Side-chain changes in a nanobody against FlbT

The target was the flagellar protein FlbT from Rhodobacterales.

Target sequence: MALRLTLKPNEKIVVNGCVIRNADRRQLLTIENHADIVRGVDLLDESEAGTPVKNVYYFIQSCLLRPDIRDELVPVIQKDLAKLVPIFHEEIGGHIFEAANHVSGRDFYKAMRALRPLIKYEARLLEMLQSKDAETTAAE

Starting nanobody, numbered sequentially along the chain: QLQLVESGGGLVQAGGSMRLSCAASGSITGESMGWHRQAPGKQRELVAAIYRTFTLYDDSVKGRFTISRDNTKNTVYLQMNSLKVEDTAVYYCARENLITGIADYWGQGTQVTVSS

This is the structural model for those sequences.
């Protein structure tokens, strides 16, 4: 089945581990057969990897893009995923186990996809903690 | 512009230890940093890199060398133990990029000479 992608100006995508950057104009691409595609919004820069979940996501992304370091990085990823388990409750923690299984199978694309809901949850949790700290500081 | 200055090199006997330091002119918090070396007549090669909490070592130095960092001092270290004559080289500090594997912003280098 063909997949149609609208790329923003200068958007990066990853197609089967290959990084493609769009030029300065909006473009429509058709991918004629199956490919593992990571959109620019789902890619992290190193500077964005400042939280526990984003850090492990960034390492998984690095495994997708750098086959030469996978053997060294996979054990680090599994250790970091294990550290996340006690932080999150059972309902959301299933994403961690799904990601760990995909990393073990060297499917870094699916591992990244498994963690995306957890990134959203982490962001909301951090926002809630910041609001609590602000209320506590203001309650003098 | 990031500037990197290496120090701590010199002459050391085989089996000995030495610690190299790399002082950065600005914050290296969140940056990936590494050590490379160039022996006489050879190409520059990666020795060790630190990518956030992940460290990578060349096979020839695993178990003997340790890269570390002190972000409050903007300094990266290379602890070199059980030194061999083959470790003789000019050692360079650099900023690394995990995604590309290509270093930029290089120091001037510090000589390490291991005598038998």
């Amino acid at each position: 089945m063909a997949l149609r992608l609208t790329l923003k100006p200068n958007e990066k995508i990853v197609v089967n581990g290959c990084v493609i950057r769009n030029a300065d104009r909006r473009q429509l691409l058709t991918i004629e057969n199956h490919a593992d595609i990571v959109r620019g919004v789902d890619l992290l820069d190193e500077s964005e990897a400042g939280t526990p979940v984003k850090n492990v996501y960034y390492f998984i992304q690095s495994c997708l893009l750098r086959p030469d370091i996978r053997d060294e990085l996979v054990p680090v990823i599994q250790k970091d995923l294990a550290k996340l388990v006690p932080i999150f409750h059972e309902e959301i923690g299933g994403h961690i186990f799904e990601a760990a299984n995909h990393v073990s199978g060297r499917d870094f694309y699916k591992a990244m996809r498994a963690l995306r809901p957890l990134i959203k949850y982490e962001a909301r949790l951090l926002e809630m903690l910041q609001s609590k700290d602000a209320e506590t500081t203001a309650a003098e | 512009q990031l500037q990197l200055v290496e120090s701590g090199g010199g002459l050391v006997q085989a089996g000995g230890s030495m610690r190299l330091s790399c002082a950065a002119s600005g914050s290296i918090t969140g940056e990936s940093m590494g050590w490379h070396r160039q022996a006489p007549g050879k190409q520059r090669e990666l020795v060790a890199a630190i990518y956030r909490t992940f460290t990578l070592y060349d096979d020839s130095v695993k178990g003997r060398f340790t890269i570390s960092r002190d972000n409050t001092k903007n300094t990266v270290y290379l602890q070199m133990n059980s030194l061999k004559v083959e470790d003789t080289a000019v050692y360079y500090c650099a900023r690394e990029n995990l995604i590309t594997g290509i270093a930029d912003y290089w120091g001037q280098g510090t000589q390490v000479t291991v005598s038998s």

However plausible they seem, all structures and binding effects described here were computed, not measured.

The first variant, L56Y, was predicted to bind far worse than the starting design. Leu56, in the binder's CDR2 loop, had rested against target Glu72, and with tyrosine there the complex could not be modelled reliably. The larger, stiffer ring may have been a poor fit.

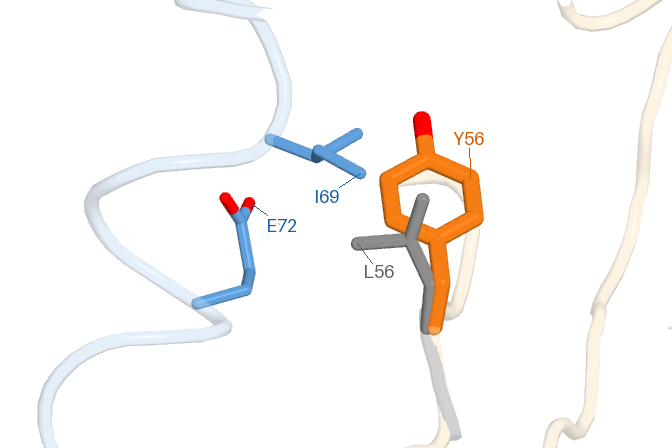
L56Y is shown with the old side chain in gray, the new one in orange and target Ile69 and Glu72 in blue. Each close-up shows one of several predicted models, with close polar atoms joined by dashes; the text goes by what most predictions agree on, which may be fewer bonds.

F54R, also in CDR2, ranked far worse than the start. Binder Phe54 had nestled among target Phe59, Glu72, Leu73 and Val76, whereas the variant had no dependable placement. Despite its glutamate, this patch is mostly hydrophobic and probably a costly place to bury a charge.

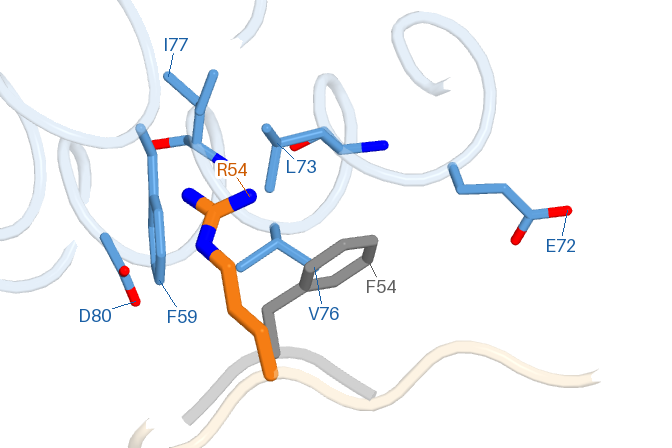
F54R is laid onto the earlier pose among target Phe59, Glu72, Leu73 and Val76.

R52K+L98K came out far behind in the prediction. Binder Arg52 had hydrogen-bonded to target Asn55 and the backbone of Glu46 and Ala49, while Leu98 in CDR3 had lain against target Tyr58, Phe59, Ser62 and Ile69. No trustworthy complex emerged. Lysine offers fewer hydrogen bonds than arginine and is much more polar than leucine, so either change could have hurt.

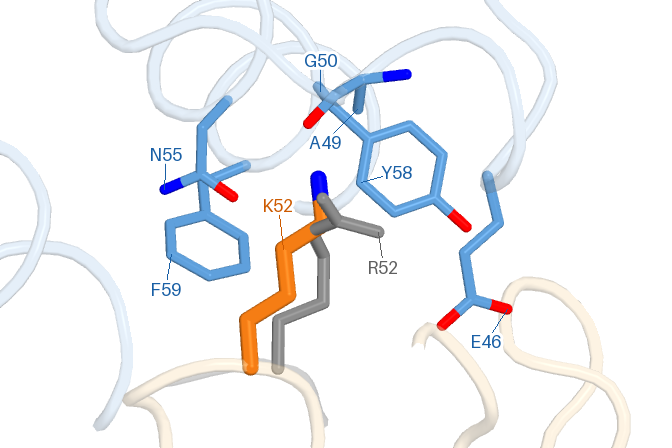
R52K is overlaid on the earlier pose near target Glu46, Ala49 and Asn55.

With R52N+F54L, the nanobody ranked worse, and the start remained the running best. The variant's position on the target was uncertain. Asparagine may have been too short to reach the arginine's partners, or leucine too small to replace the phenyl ring.

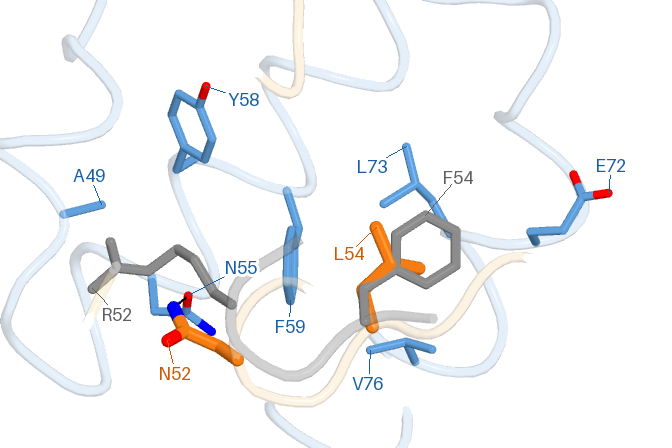
R52N+F54L is shown with target Ala49, Asn55, Phe59, Leu73 and Val76.

T53D, in CDR2, was predicted to bind better and became the running best. Binder Thr53 had only grazed target Asn55, Phe59 and Asp80. The new aspartate sat near the like charge of Asp80, which does not explain a gain. Elsewhere, binder Tyr51 settled against target Glu46, Tyr58 and Phe59, while binder Ser32 and Arg52 lost their hydrogen bonds to Glu46 and Arg52 stopped leaning on target Ala49. The new aromatic packing may have outweighed these costs.

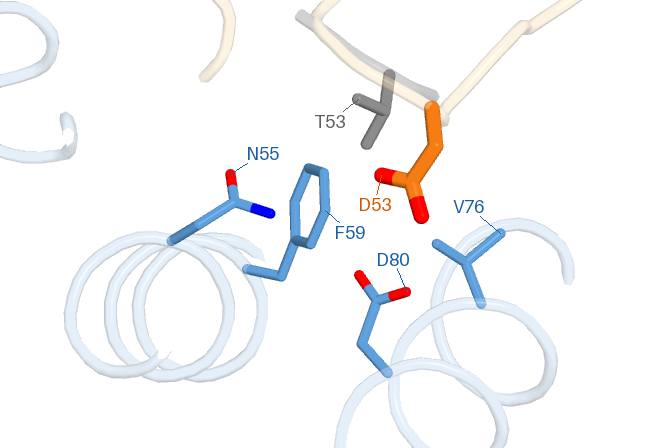
T53D is shown beside target Asn55, Phe59, Val76 and Asp80.

Y51F+L98Y ranked far worse than the new running best, and no credible binding geometry was found. Binder Tyr51 and Leu98 had shared the surface of target Tyr58 and Phe59, with the leucine's backbone hydrogen-bonded to target Glu46 and Arg66. A ring at position 98 may have crowded this arrangement, although the loss of the hydroxyl at 51 could also have mattered.

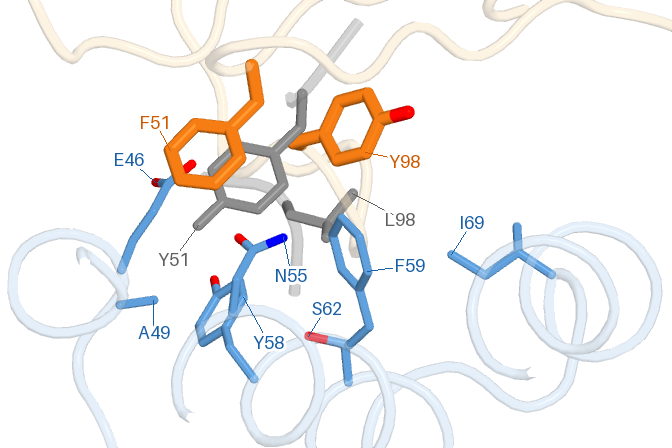
Y51F+L98Y appears with target Glu46, Tyr58, Phe59 and Ile69.

R52Y+D53N came out ahead in the prediction, and both changes were carried forward. Binder Tyr52 kept the arginine's hydrogen bond to the backbone of target Ala49 and its packing against Asn55, though not the hydrogen bond to Asn55. Binder Asn53 replaced a like-charge pairing with a hydrogen bond to target Asp80, which an amide can donate and a carboxylate cannot. In addition, binder Asn97 gained a hydrogen bond to target Glu46, and binder Glu31 no longer lay close to that acid. Reduced repulsion plausibly helped, but neither change was tested alone.

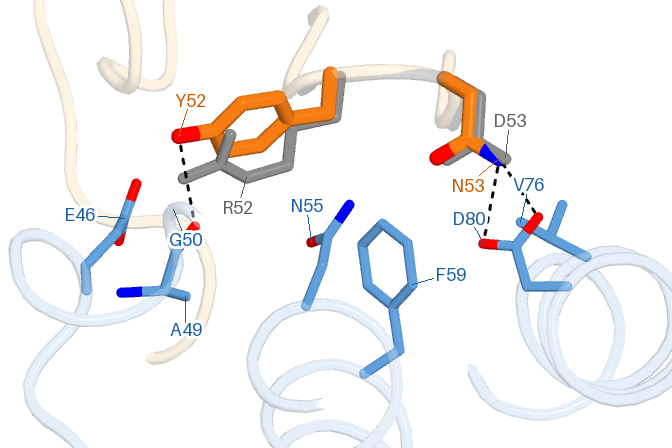
R52Y+D53N is shown with target Ala49, Asn55, Phe59 and Asp80.

L56D+E96D was predicted to bind far worse. Binder Leu56 had been in contact with target Ile69 and Glu72, whereas Glu96 in CDR3 had hardly reached target Glu46. The variant could not be placed with confidence. Trading a hydrophobic contact for an acid beside Glu72 is a likely cause, though shortening residue 96 may have contributed.

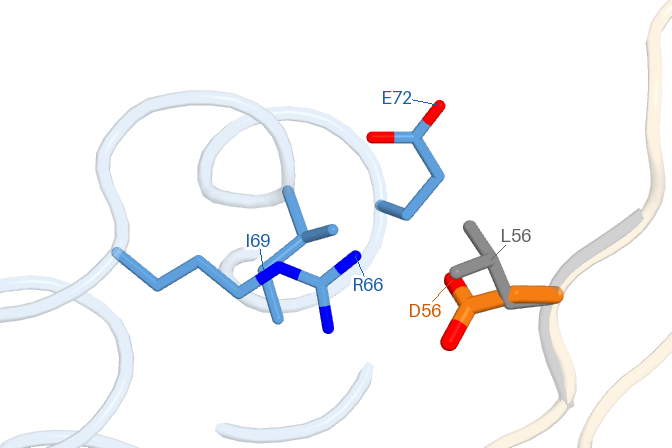
L56D is laid onto the earlier pose beside target Arg66, Ile69 and Glu72.

Y51S+L98E fell far behind in the prediction and yielded no reliable complex. Both binder side chains had covered target Tyr58 and Phe59. A small serine and a charged glutamate would be expected to cover those rings poorly, and the glutamate might also have repelled target Glu46.

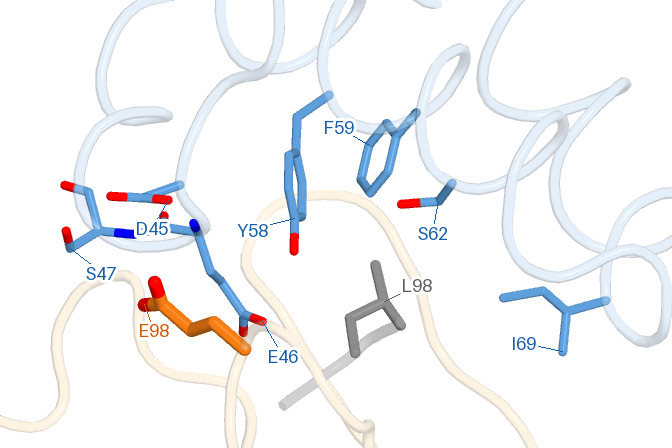
L98E is overlaid on the earlier pose near target Glu46, Tyr58, Phe59 and Ile69.

Y51K+Y52L ranked better and became the running best. Binder Lys51 preserved the tyrosine's packing against target Glu46, Tyr58 and Phe59 and added a salt bridge to Glu46. Lysine can do both because its charge sits at the end of a hydrocarbon chain. Binder Leu52 gave up the hydrogen bond to target Ala49 but touched Phe59 as well as Asn55, and binder Phe54 regained contact with target Val76. The gain may reflect charge pairing, better hydrophobic packing or both.

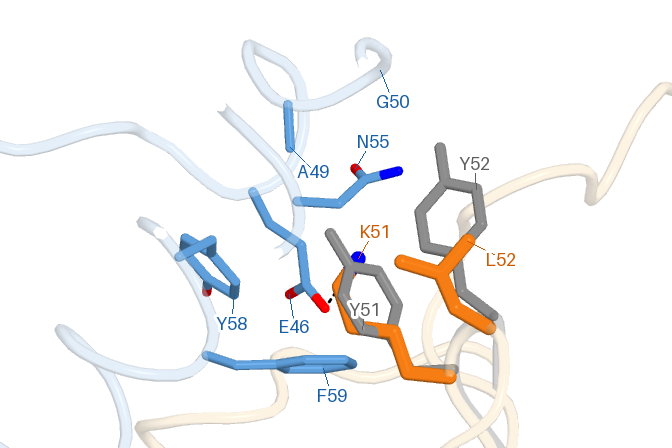
Y51K+Y52L is shown with target Glu46, Asn55, Tyr58 and Phe59.

F54Y was predicted to bind far worse than this running best. Binder Phe54 had still occupied the patch formed by target Phe59, Glu72, Leu73 and Val76, and one added hydroxyl left the model without a convincing complex. The site probably lacked either room or a hydrogen-bond partner for that group.

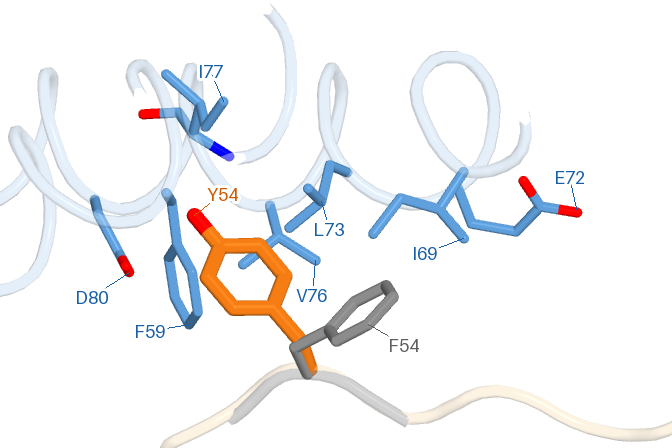
F54Y is laid onto the earlier pose among target Phe59, Glu72, Leu73 and Val76.

S32G+N53G ranked far worse. Position 32, in CDR1, only brushed target Glu46 before and after. Binder Gly53 lost the hydrogen bond to target Asp80 and merely skimmed Val76, while binder Glu31 again approached the like charge of target Glu46. These shifts may explain the result, together with the flexibility that glycines add to loops.

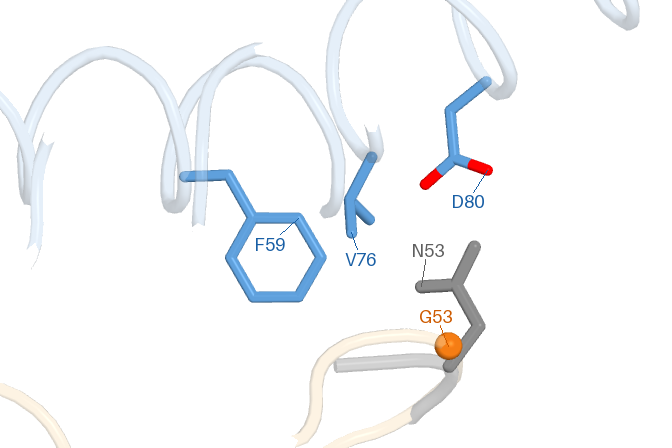
N53G is shown near target Phe59, Val76 and Asp80.

The prediction put K51Y+N97D far behind. The restored binder Tyr51 lay against target Glu46, Tyr58 and Phe59 and hydrogen-bonded to the Glu46 backbone, but the salt bridge was gone. In CDR3, Asp97 set a negative charge beside Glu46, where asparagine had made a hydrogen bond. Binder Phe54 also lost target Val76, and binder Leu98 lost target Phe59. Together the changes probably turned attraction around Glu46 into repulsion.

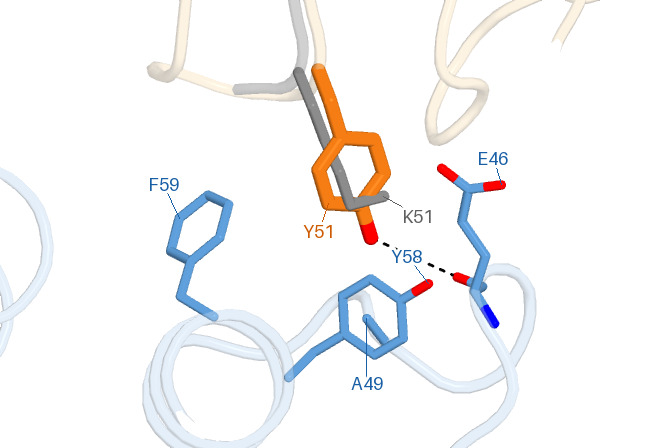
K51Y appears beside target Glu46, Ala49, Tyr58 and Phe59.

F54Y+N97T ranked far worse, with no dependable placement on the target. It altered both the ring on the target's hydrophobic patch and the amide bonded to target Glu46. Because F54Y alone had already caused a large predicted loss, this variant revealed little about threonine.

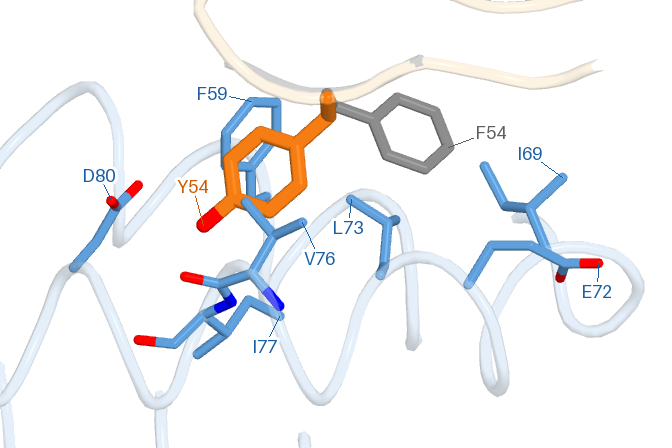
F54Y is overlaid on the earlier pose with target Phe59, Leu73, Val76 and Ile77.

F54V+N97W was predicted to bind far worse, and its contacts could not be assigned reliably. Valine was perhaps too short to span target Phe59, Leu73 and Val76 as binder Phe54 had done, and tryptophan may have been too bulky to replace binder Asn97 beside target Glu46.

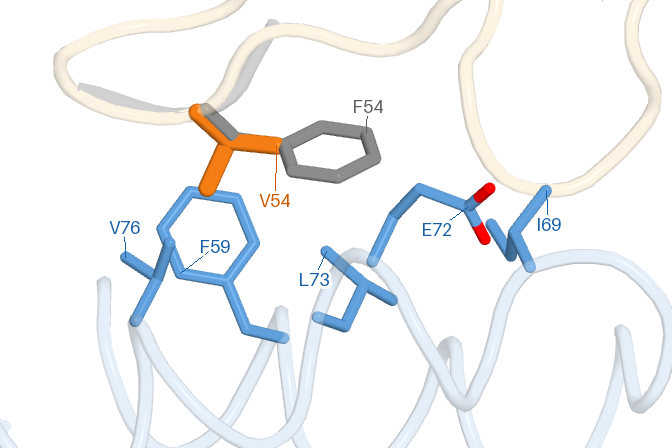
F54V is shown among target Phe59, Glu72, Leu73 and Val76.

L52G+N97H came out behind in the prediction. Binder Gly52 made no lasting contact where leucine had met target Asn55 and Phe59, and binder His97 scarcely reached target Glu46, losing the asparagine's hydrogen bond. Either loss could account for the drop.

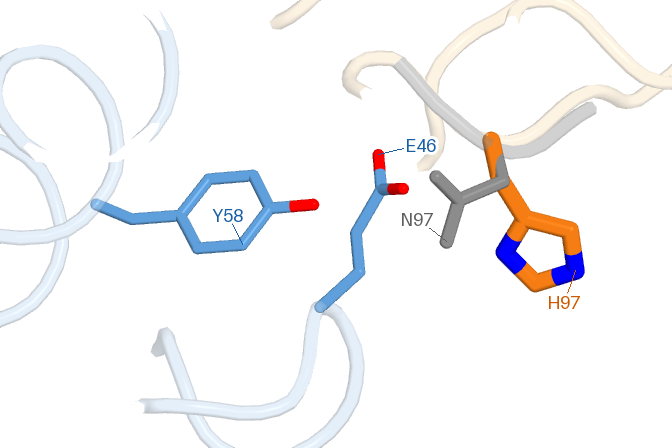
N97H is shown near target Glu46 and Tyr58.

The best design overall carried Y51K+R52L+T53N relative to the start. It was predicted to bind far better than the starting nanobody, and its interface was modelled with confidence.

Final sequence: QLQLVESGGGLVQAGGSMRLSCAASGSITGESMGWHRQAPGKQRELVAAIKLNFTLYDDSVKGRFTISRDNTKNTVYLQMNSLKVEDTAVYYCARENLITGIADYWGQGTQVTVSS

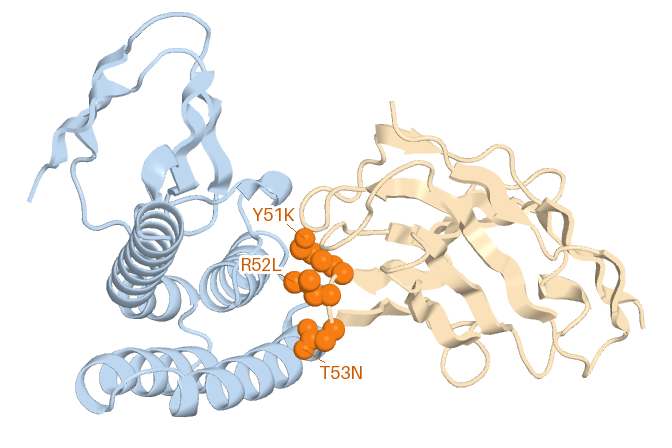
The whole final complex is shown with the target in pale blue, the binder in pale orange and the side chains of Y51K+R52L+T53N as orange spheres.

Taken together, the predictions favored a binder that covered the target's helical surface around Tyr58 and Phe59 with hydrophobic side chains. Binder position 54 did best as phenylalanine, against target Phe59, Glu72, Leu73 and Val76. Leucines suited binder position 52, on target Asn55 and Phe59, position 56, on target Ile69 and Glu72, and position 98, on target Tyr58, Phe59 and Ile69, with backbone hydrogen bonds to Glu46 and Arg66. Binder Ile99 covered target Tyr58, Ser62 and Leu65 but was never varied. Around this core, the predictions favored partners for the target's acids: binder Lys51 and Asn97 for Glu46, and binder Asn53 for Asp80.

They disfavored arginine or tyrosine at binder position 54 and tyrosine at 56, each tested alone. Less certainly, since the changes came in pairs, they also disfavored smaller residues at 54, charged or aromatic residues at 98, acids at 56 or 97, and glycines at 52 or 53.